Interface edits in a minibinder against an ADF-H domain-containing protein

The target is an ADF-H domain-containing protein from Otophysi, possibly just one domain of it.

Target sequence: MASGVAISDEVIKHYDLIRVRLHGTEEGERFKLVVMCLSKDQKSIIVDEENCLKVKDVGKTDVFKKVLSKIPTDECCYALYDCSYVNNESVKEDLVFILSAPENASLKSKMVYASSKAALKAKMPGLKFEWQINETSDRELSTLVEKLGGKIKSLEGRPV

Starting binder sequence: DELLDEVFKGILDRVRWILRQLRREVRRLGDEELEEELEELERFVDERGEEFRRDLRRGRGDEDALDRLMEELMERIERIMRMARRR

Folding the sequences together gives this model.
């Protein structure tokens, strides 16, 4: 059923962890990227722990490239990306919701992820930015700059 | 019903993106029969999409109807894709 997917408690927990800077938490232990996927039976959305990134795992150079390396290119996924950038006015960190549905993923997977997105987003109020990745060109930094509203001087420390 | 509308929009957005990619491939192949099949599918998507949206506005939308539409769309898309591969 397209609208009957269950959202695991782990997804909600990871959403809370990536969204809020908790006092006392080591900066390196904060999530930079949370990847989520459908369970094998496609009835639940779960955390893909193997592809999640913490700040300590990203390093200081090529941050955007490292983040993208955890988003599969041959199967669908959802992700939450804590994007660091500088616009005309200030230094920003904003949460970007990603639905990646690569061209070579199965048709069924692409349709199920598209139909399940609404239920997932309903559990994550306050998301301002969405990044749909359907093909290789959508993975480019310039595409993300557009999604953030443009007028960006740098993204993840890299001049735009 | 707001959730159901958002699910529907997500499905249609995905289908329309897939059809745009299929259109590029079908045009590259130059097969008139395949072009006609794709045009028919594009019309079907628009017609059934509008029908479902009207039903939603009138309180007649339901999850089972959306599931059936999604399954039918996948079957029709798969058929075009198979035809294109044989070319």
């Amino acid at each position: 059923m397209a609208s009957g997917v269950a959202i695991s408690d782990e997804v909600i927990k990871h959403y809370d962890l990536i969204r809020v800077r908790l006092h006392g938490t080591e900066e390196g232990e904060r999530f930079k990227l949370v990847v989520m996927c459908l369970s094998k039976d496609q009835k639940s959305i779960i955390v893909d722990e193997e592809n999640c990134l913490k700040v300590k795992d990203v390093g200081k150079t090529d941050v955007f490239k490292k983040v993208l390396s955890k988003i599969p290119t041959d199967e669908c996924c959802y992700a939450l990306y804590d994007c660091s950038y500088v616009n005309n006015e200030s230094v920003k960190e904003d949460l970007v919701f990603i639905l990646s549905a690569p061209e070579n993923a199965s048709l069924k997977s692409k349709m199920v992820y598209a139909s399940s997105k609404a239920a997932l987003k309903a559990k994550m109020p306050g998301l301002k930015f969405e990044w749909q990745i359907n093909e290789t060109s959508d993975r480019e930094l310039s595409t993300l700059v557009e999604k953030l509203g443009g007028k960006i001087k740098s993204l993840e420390g890299r001049p735009v | 019903d707001e959730l159901l509308d958002e699910v529907f929009k997500g499905i249609l957005d995905r289908v329309r993106w897939i059809l745009r990619q299929l259109r590029r491939e079908v045009r590259r192949l130059g097969d008139e029969e395949l072009e006609e099949e794709l045009e028919e599918l594009e019309r079907f998507v628009d017609e059934r999409g509008e029908e479902f949206r009207r039903d939603l506005r009138r309180g007649r939308g339901d999850e089972d109807a959306l599931d059936r539409l999604m399954e039918e769309l996948m079957e029709r898309i798969e058929r075009i894709m198979r035809m294109a591969r044989r070319r």

All structures and changes in binding described here were computed, and none was checked by experiment.

1. Arg14→Tyr in the binder's first helix was predicted to destabilize the complex. Arginine had rested against target Lys110 and Ala114 and hydrogen-bonded to Asn134. Tyrosine touched all of these and added target Met111, but made no hydrogen bond. A rigid ring may suit this partly polar spot less well than a flexible side chain.

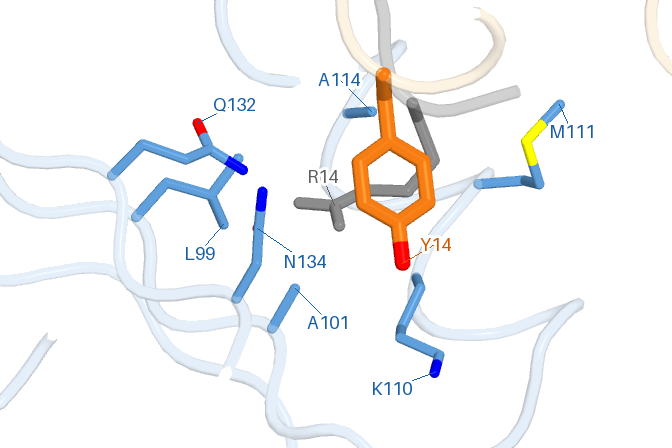
Binder Arg14→Tyr near target Lys110, Met111, Ala114 and Asn134, with the old side chain gray, the new one orange and target residues blue. Throughout, dashed lines are the polar contacts of just the one model drawn; some don't hold up in repeat predictions, and the text doesn't count them.

2. Arg14→Ile/Ile18→Val/Gln21→Leu left predicted stability about the same, and the working design stayed as it was. Ile14 kept the packing on target Lys110 and Ala114 without the bond to Asn134, while Val18 settled against target Leu107 and Leu21 reached Glu103. The hydrogen bond was therefore dispensable in this combination, perhaps because new packing made up for it.

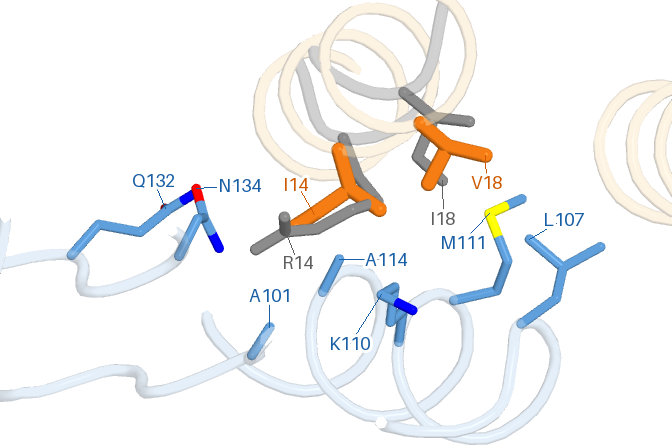
Binder Arg14→Ile/Ile18→Val with target Leu107, Lys110, Met111, Ala114 and Asn134.

3. Asp67→Leu, in the third helix, made no appreciable difference to the predicted stability. Aspartate had lain against target Met1 and hydrogen-bonded to the backbone of Ala2, whereas leucine only grazed them. Binder Arg14 picked up target Met111, which may have offset the loss, or this bond to the chain's end may be worth little.

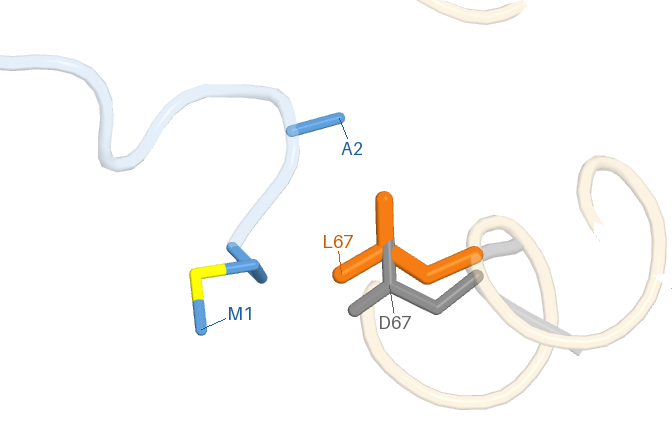
Binder Asp67→Leu beside target Met1 and Ala2.

4. Glu6→Ala/Glu63→Leu/Glu78→Ile was predicted to destabilize the complex severely. No reliable binding arrangement emerged, so only the old contacts can be read. Glu6 had brushed target Ala118, Glu63 had hydrogen-bonded to Ser3, and Glu78 had leaned on Leu107. Leucine cannot accept that hydrogen bond, but with several acidic residues removed together, no single edit can be blamed.

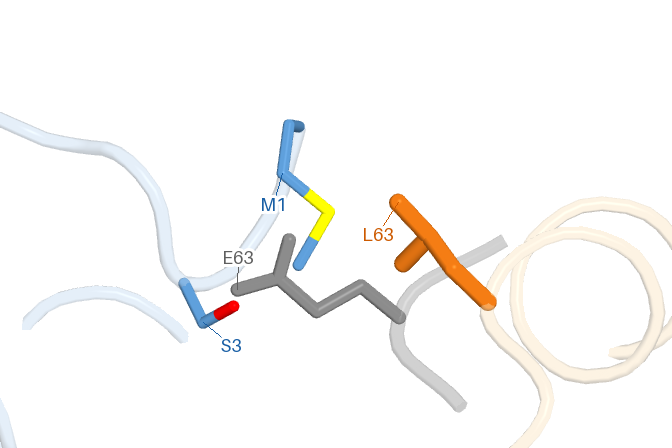
Binder Glu63→Leu laid onto the earlier design's pose, with target Met1 and Ser3.

5. Gly10→Asp was predicted to stabilize the complex, and this variant became the working design. Glycine had scarcely reached target Ala114, while aspartate formed a salt bridge with target Lys117. The charge pair probably explains the gain, which came even though binder Val7 lost contact with target Ser3 and binder Met74 with target Lys108.

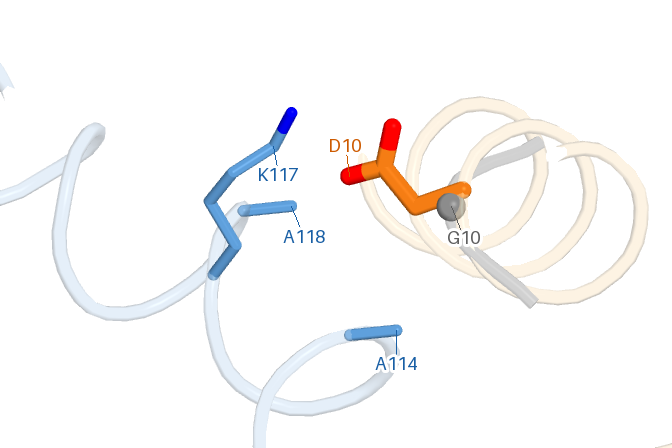
Binder Gly10→Asp with target Ala114, Lys117 and Ala118.

6. With Glu78→Asp, predicted stability was essentially unchanged, so the edit was not kept. The shorter side chain hardly reached target Leu107, and binder Met74 also came away from that residue. These contacts at the edge of the interface appear to have some slack.

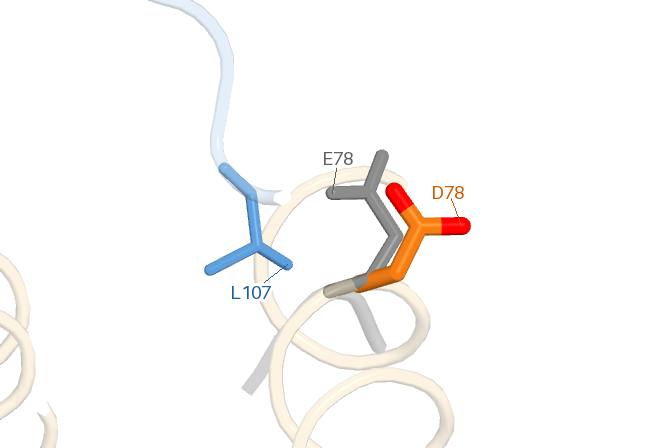
Binder Glu78→Asp next to target Leu107.

7. For Glu6→Tyr, the prediction was a strong destabilization of the complex. In the working design Glu6 lay against target Ala118, and with tyrosine the binder could no longer be placed with confidence. That modest contact does not explain so large an effect. Both this variant and the one carrying Ala6 removed the negative charge, so it may matter, although only tyrosine was tested alone.

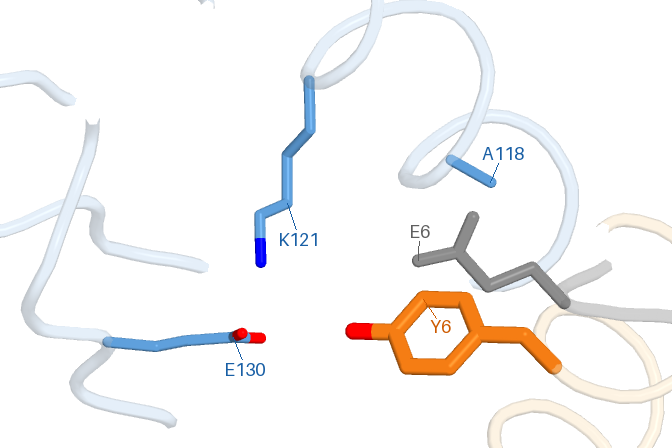
Binder Glu6→Tyr with target Ala118, Lys121 and Glu130.

8. Ile11→Leu/Trp17→Tyr/Arg24→Lys was predicted to destabilize the complex greatly, leaving no trustworthy model of it. Ile11 had sat on target Ser115, Trp17 had covered Asn134 and Glu135, and Arg24 had just reached Glu135. Each edit looks conservative, but leucine branches differently from isoleucine and might fit poorly against the target helix. That remains a guess, since the edits came together.

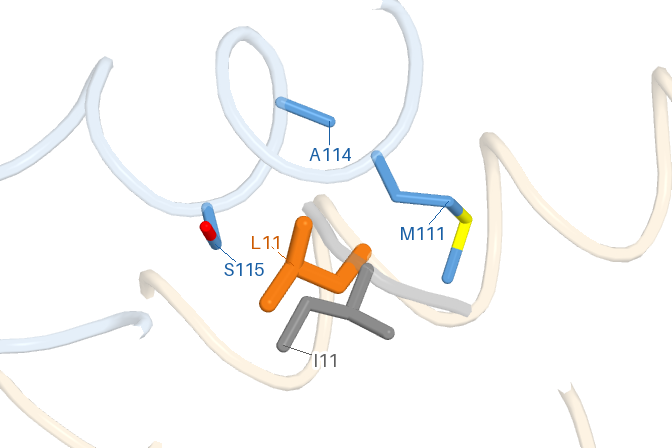
Binder Ile11→Leu laid onto the earlier design's pose, with target Met111, Ala114 and Ser115.

9. Glu71→Trp was predicted neither to stabilize nor to destabilize the complex, and was left behind. Glutamate had only skimmed target Met1. The indole lay against target Lys108, as did binder Met74, but binder Met70 lost its packing on target Met111, Val112 and Ser115. The large ring seems to have traded one patch of contact for another.

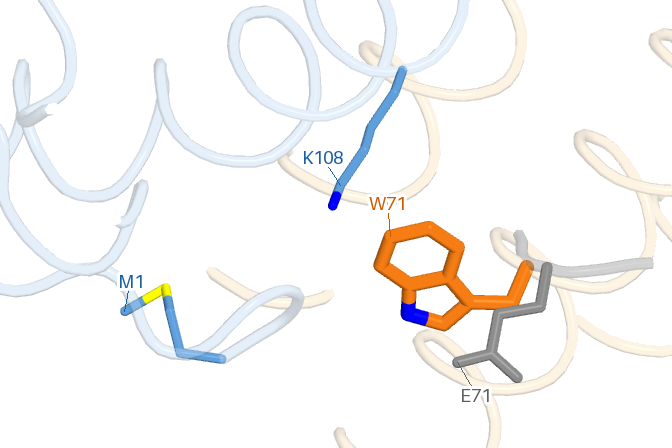
Binder Glu71→Trp with target Met1 and Lys108.

10. Leu3→Val/Ile18→Leu/Glu71→Gln destabilized the complex in the prediction. Leu3 had packed against target Ala118, whereas the shorter valine only brushed Ser3. Leu18 stayed as loosely associated with target Leu107, Lys110 and Met111 as isoleucine had been, and Gln71 gave up a faint contact with Met1. The lost packing at position 3 is a plausible cause, though it was not isolated.

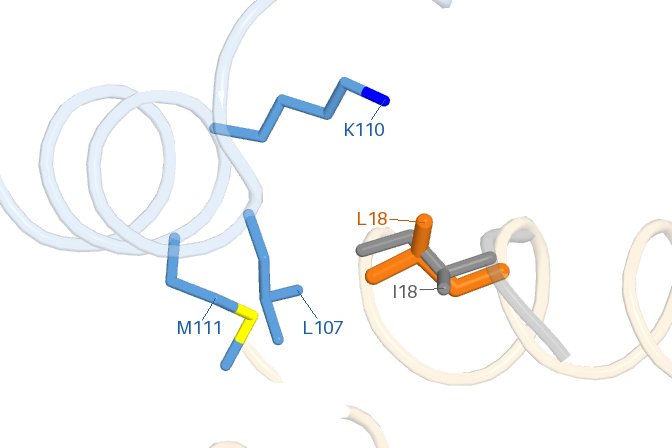
Binder Ile18→Leu with target Leu107, Lys110 and Met111.

11. Asp10→Ala was predicted to destabilize the complex. The salt bridge to target Lys117 disappeared, leaving a glancing contact with Ala114, and new packing between binder Arg14 and target Met111 did not compensate. Alanine favors helices more than aspartate does, so the earlier gain likely came from the carboxylate rather than simply from replacing a flexible glycine.

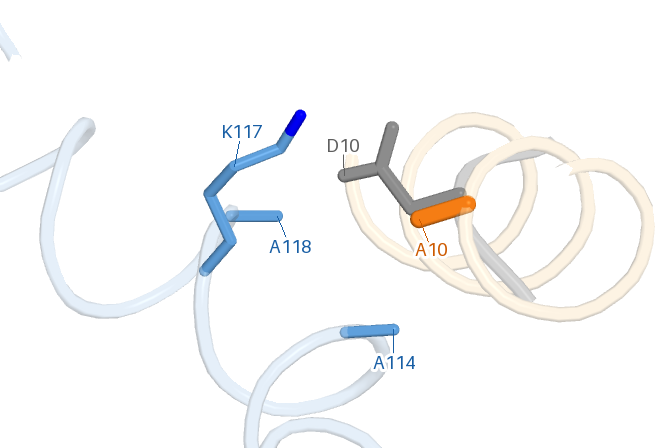
Binder Asp10→Ala with target Ala114, Lys117 and Ala118.

12. Arg24→Val had little effect on predicted stability and was not carried forward. Arginine had been only marginally in touch with target Glu135, and valine made no consistent contact, while binder Gln21 gained a hydrogen bond to target Glu103. A positive charge at position 24 did not appear necessary in this background.

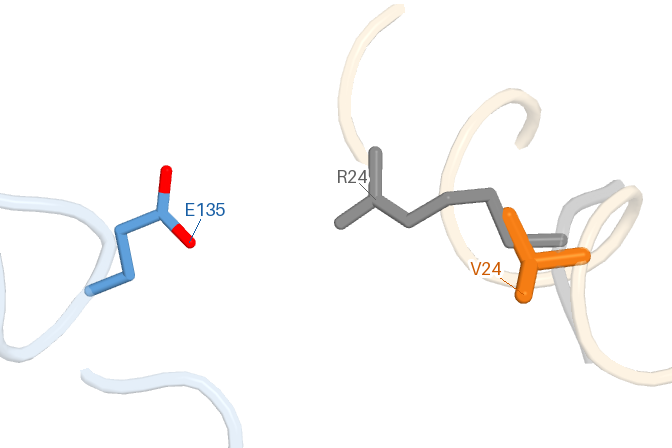
Binder Arg24→Val near target Glu135.

13. Val7→Thr/Trp17→Val/Met81→Gln was predicted to stabilize the complex, and all three edits entered the working design. Thr7 sat on target Ser115 as valine had, Val17 kept Asn134 but released Glu135, and Gln81 remained at the fringe of Leu107. The gains appeared elsewhere: binder Leu3 reached target Ala119, Asp10 added packing on target Lys117, and Arg14 hydrogen-bonded to target Gln132. Removing the bulky tryptophan may have let the first helix seat more closely, but no edit can be credited individually.

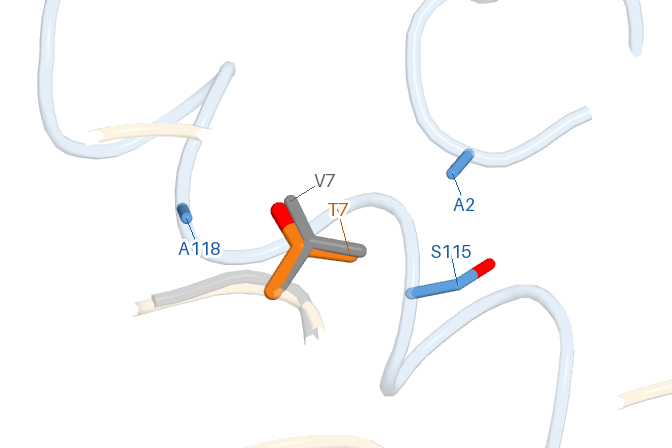
Binder Val7→Thr with target Ala2, Ser115 and Ala118.

14. Ile18→Val left the complex about as stable as before in the prediction, and isoleucine was retained. The side chain's packing shifted from target Lys110 to Leu107, and binder Arg14 gained target Met111. Either branched hydrophobic residue seems able to find a partner here.

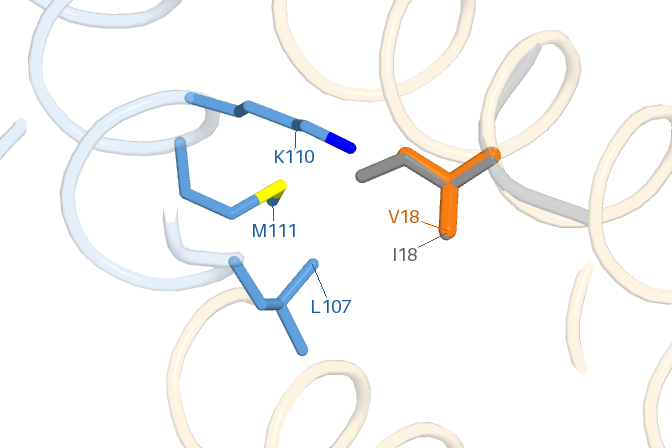
Binder Ile18→Val with target Leu107, Lys110 and Met111.

15. Leu66→Glu was predicted to destabilize the complex. Leucine had made no lasting target contact, and glutamate reached target Met1. However, binder Asp67 lost its hydrogen bond to the target Ala2 backbone, Met70 lost target Met1, and Leu3 lost target Ala119, while Glu6 gained target Ala118. The new charge may have disturbed the target's N-terminus, or leucine may have been supporting the binder's own fold.

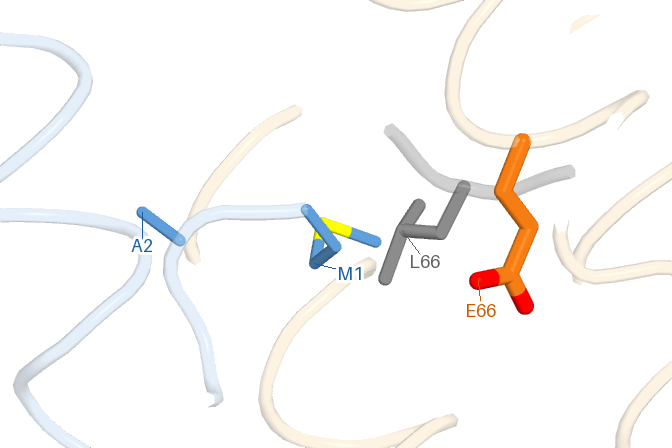
Binder Leu66→Glu beside target Met1 and Ala2.

16. Asp10→Asn/Glu63→Pro/Asp67→Ala was predicted to destabilize the complex sharply, and no dependable pose was found. The edits removed the charge paired with target Lys117, the side chain bonded to Ser3, and the one bonded to the backbone of Met1 and Ala2. Proline can also distort a helix. Any or all of these could have contributed.

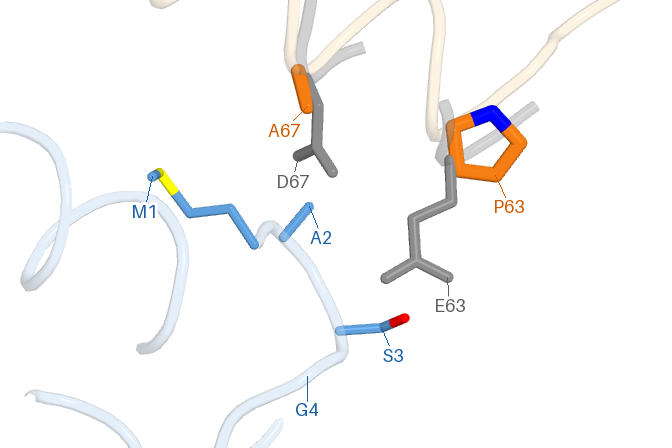
Binder Glu63→Pro/Asp67→Ala laid onto the earlier design's pose, with target Met1, Ala2, Ser3 and Gly4.

17. For Ile18→Gln/Glu63→Thr/Met70→Ile, a large destabilization of the complex was predicted, with no credible docked arrangement. Ile18 had rested on target Lys110, Glu63 had bonded to Ser3, and Met70 had stretched across Met1, Met111, Val112 and Ser115. Threonine may be too short to replace glutamate, and isoleucine too stiff to follow methionine's path. Every variant that changed Glu63 fared very poorly, but each also carried other edits.

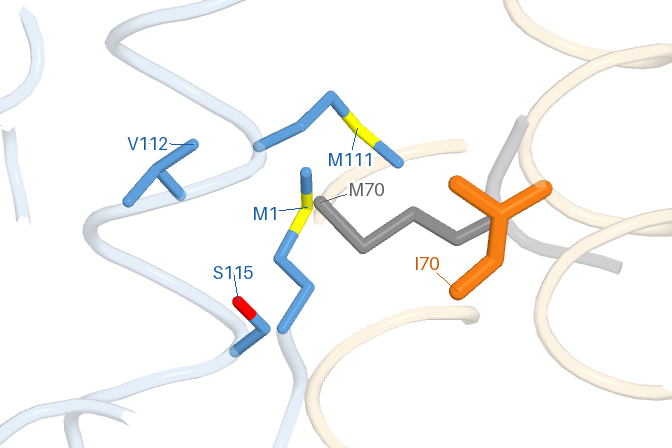
Binder Met70→Ile laid onto the earlier design's pose, with target Met1, Met111, Val112 and Ser115.

The best design overall was variant 13, carrying Val7→Thr/Gly10→Asp/Trp17→Val/Met81→Gln. It was predicted to form a more stable complex than the starting binder, and its interface was modelled with confidence.

Final binder sequence: DELLDETFKDILDRVRVILRQLRREVRRLGDEELEEELEELERFVDERGEEFRRDLRRGRGDEDALDRLMEELMERIERIQRMARRR

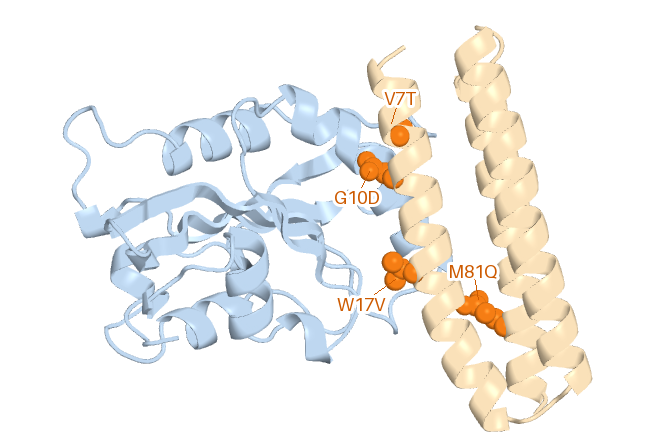
The final complex, with the target pale blue, the binder pale orange and side chains that differ from the start as orange spheres.

The predictions favored a binder that laid its first and third helices over the target surface from Leu107 to Ala119. Binder Val15, Met70 and Met74 supplied hydrophobic cover for target Met111, Thr7 and Ile11 met target Ser115, and Leu3 reached target Ala118 and Ala119. Binder Ile77 and Glu78 lay against target Leu107, and position 18 accepted isoleucine or valine.

Around that center, the best-supported preference was aspartate at binder position 10, opposite target Lys117. Arginine was favored over tyrosine at position 14, where it bonded to target Gln132 and Asn134, and a small valine sufficed at 17. Binder Glu63 and Asp67 held the target's N-terminus, with Glu63 the more prudent one to keep. Binder Arg24 paired with target Glu103 and Glu135 in the final model, although it had been replaceable earlier.

The predictions argued against tyrosine at binder positions 6 and 14, an uncharged residue at 10, and glutamate at 66. They also suggested caution with positions 3, 11, 63 and 70, though that evidence came only from combined edits.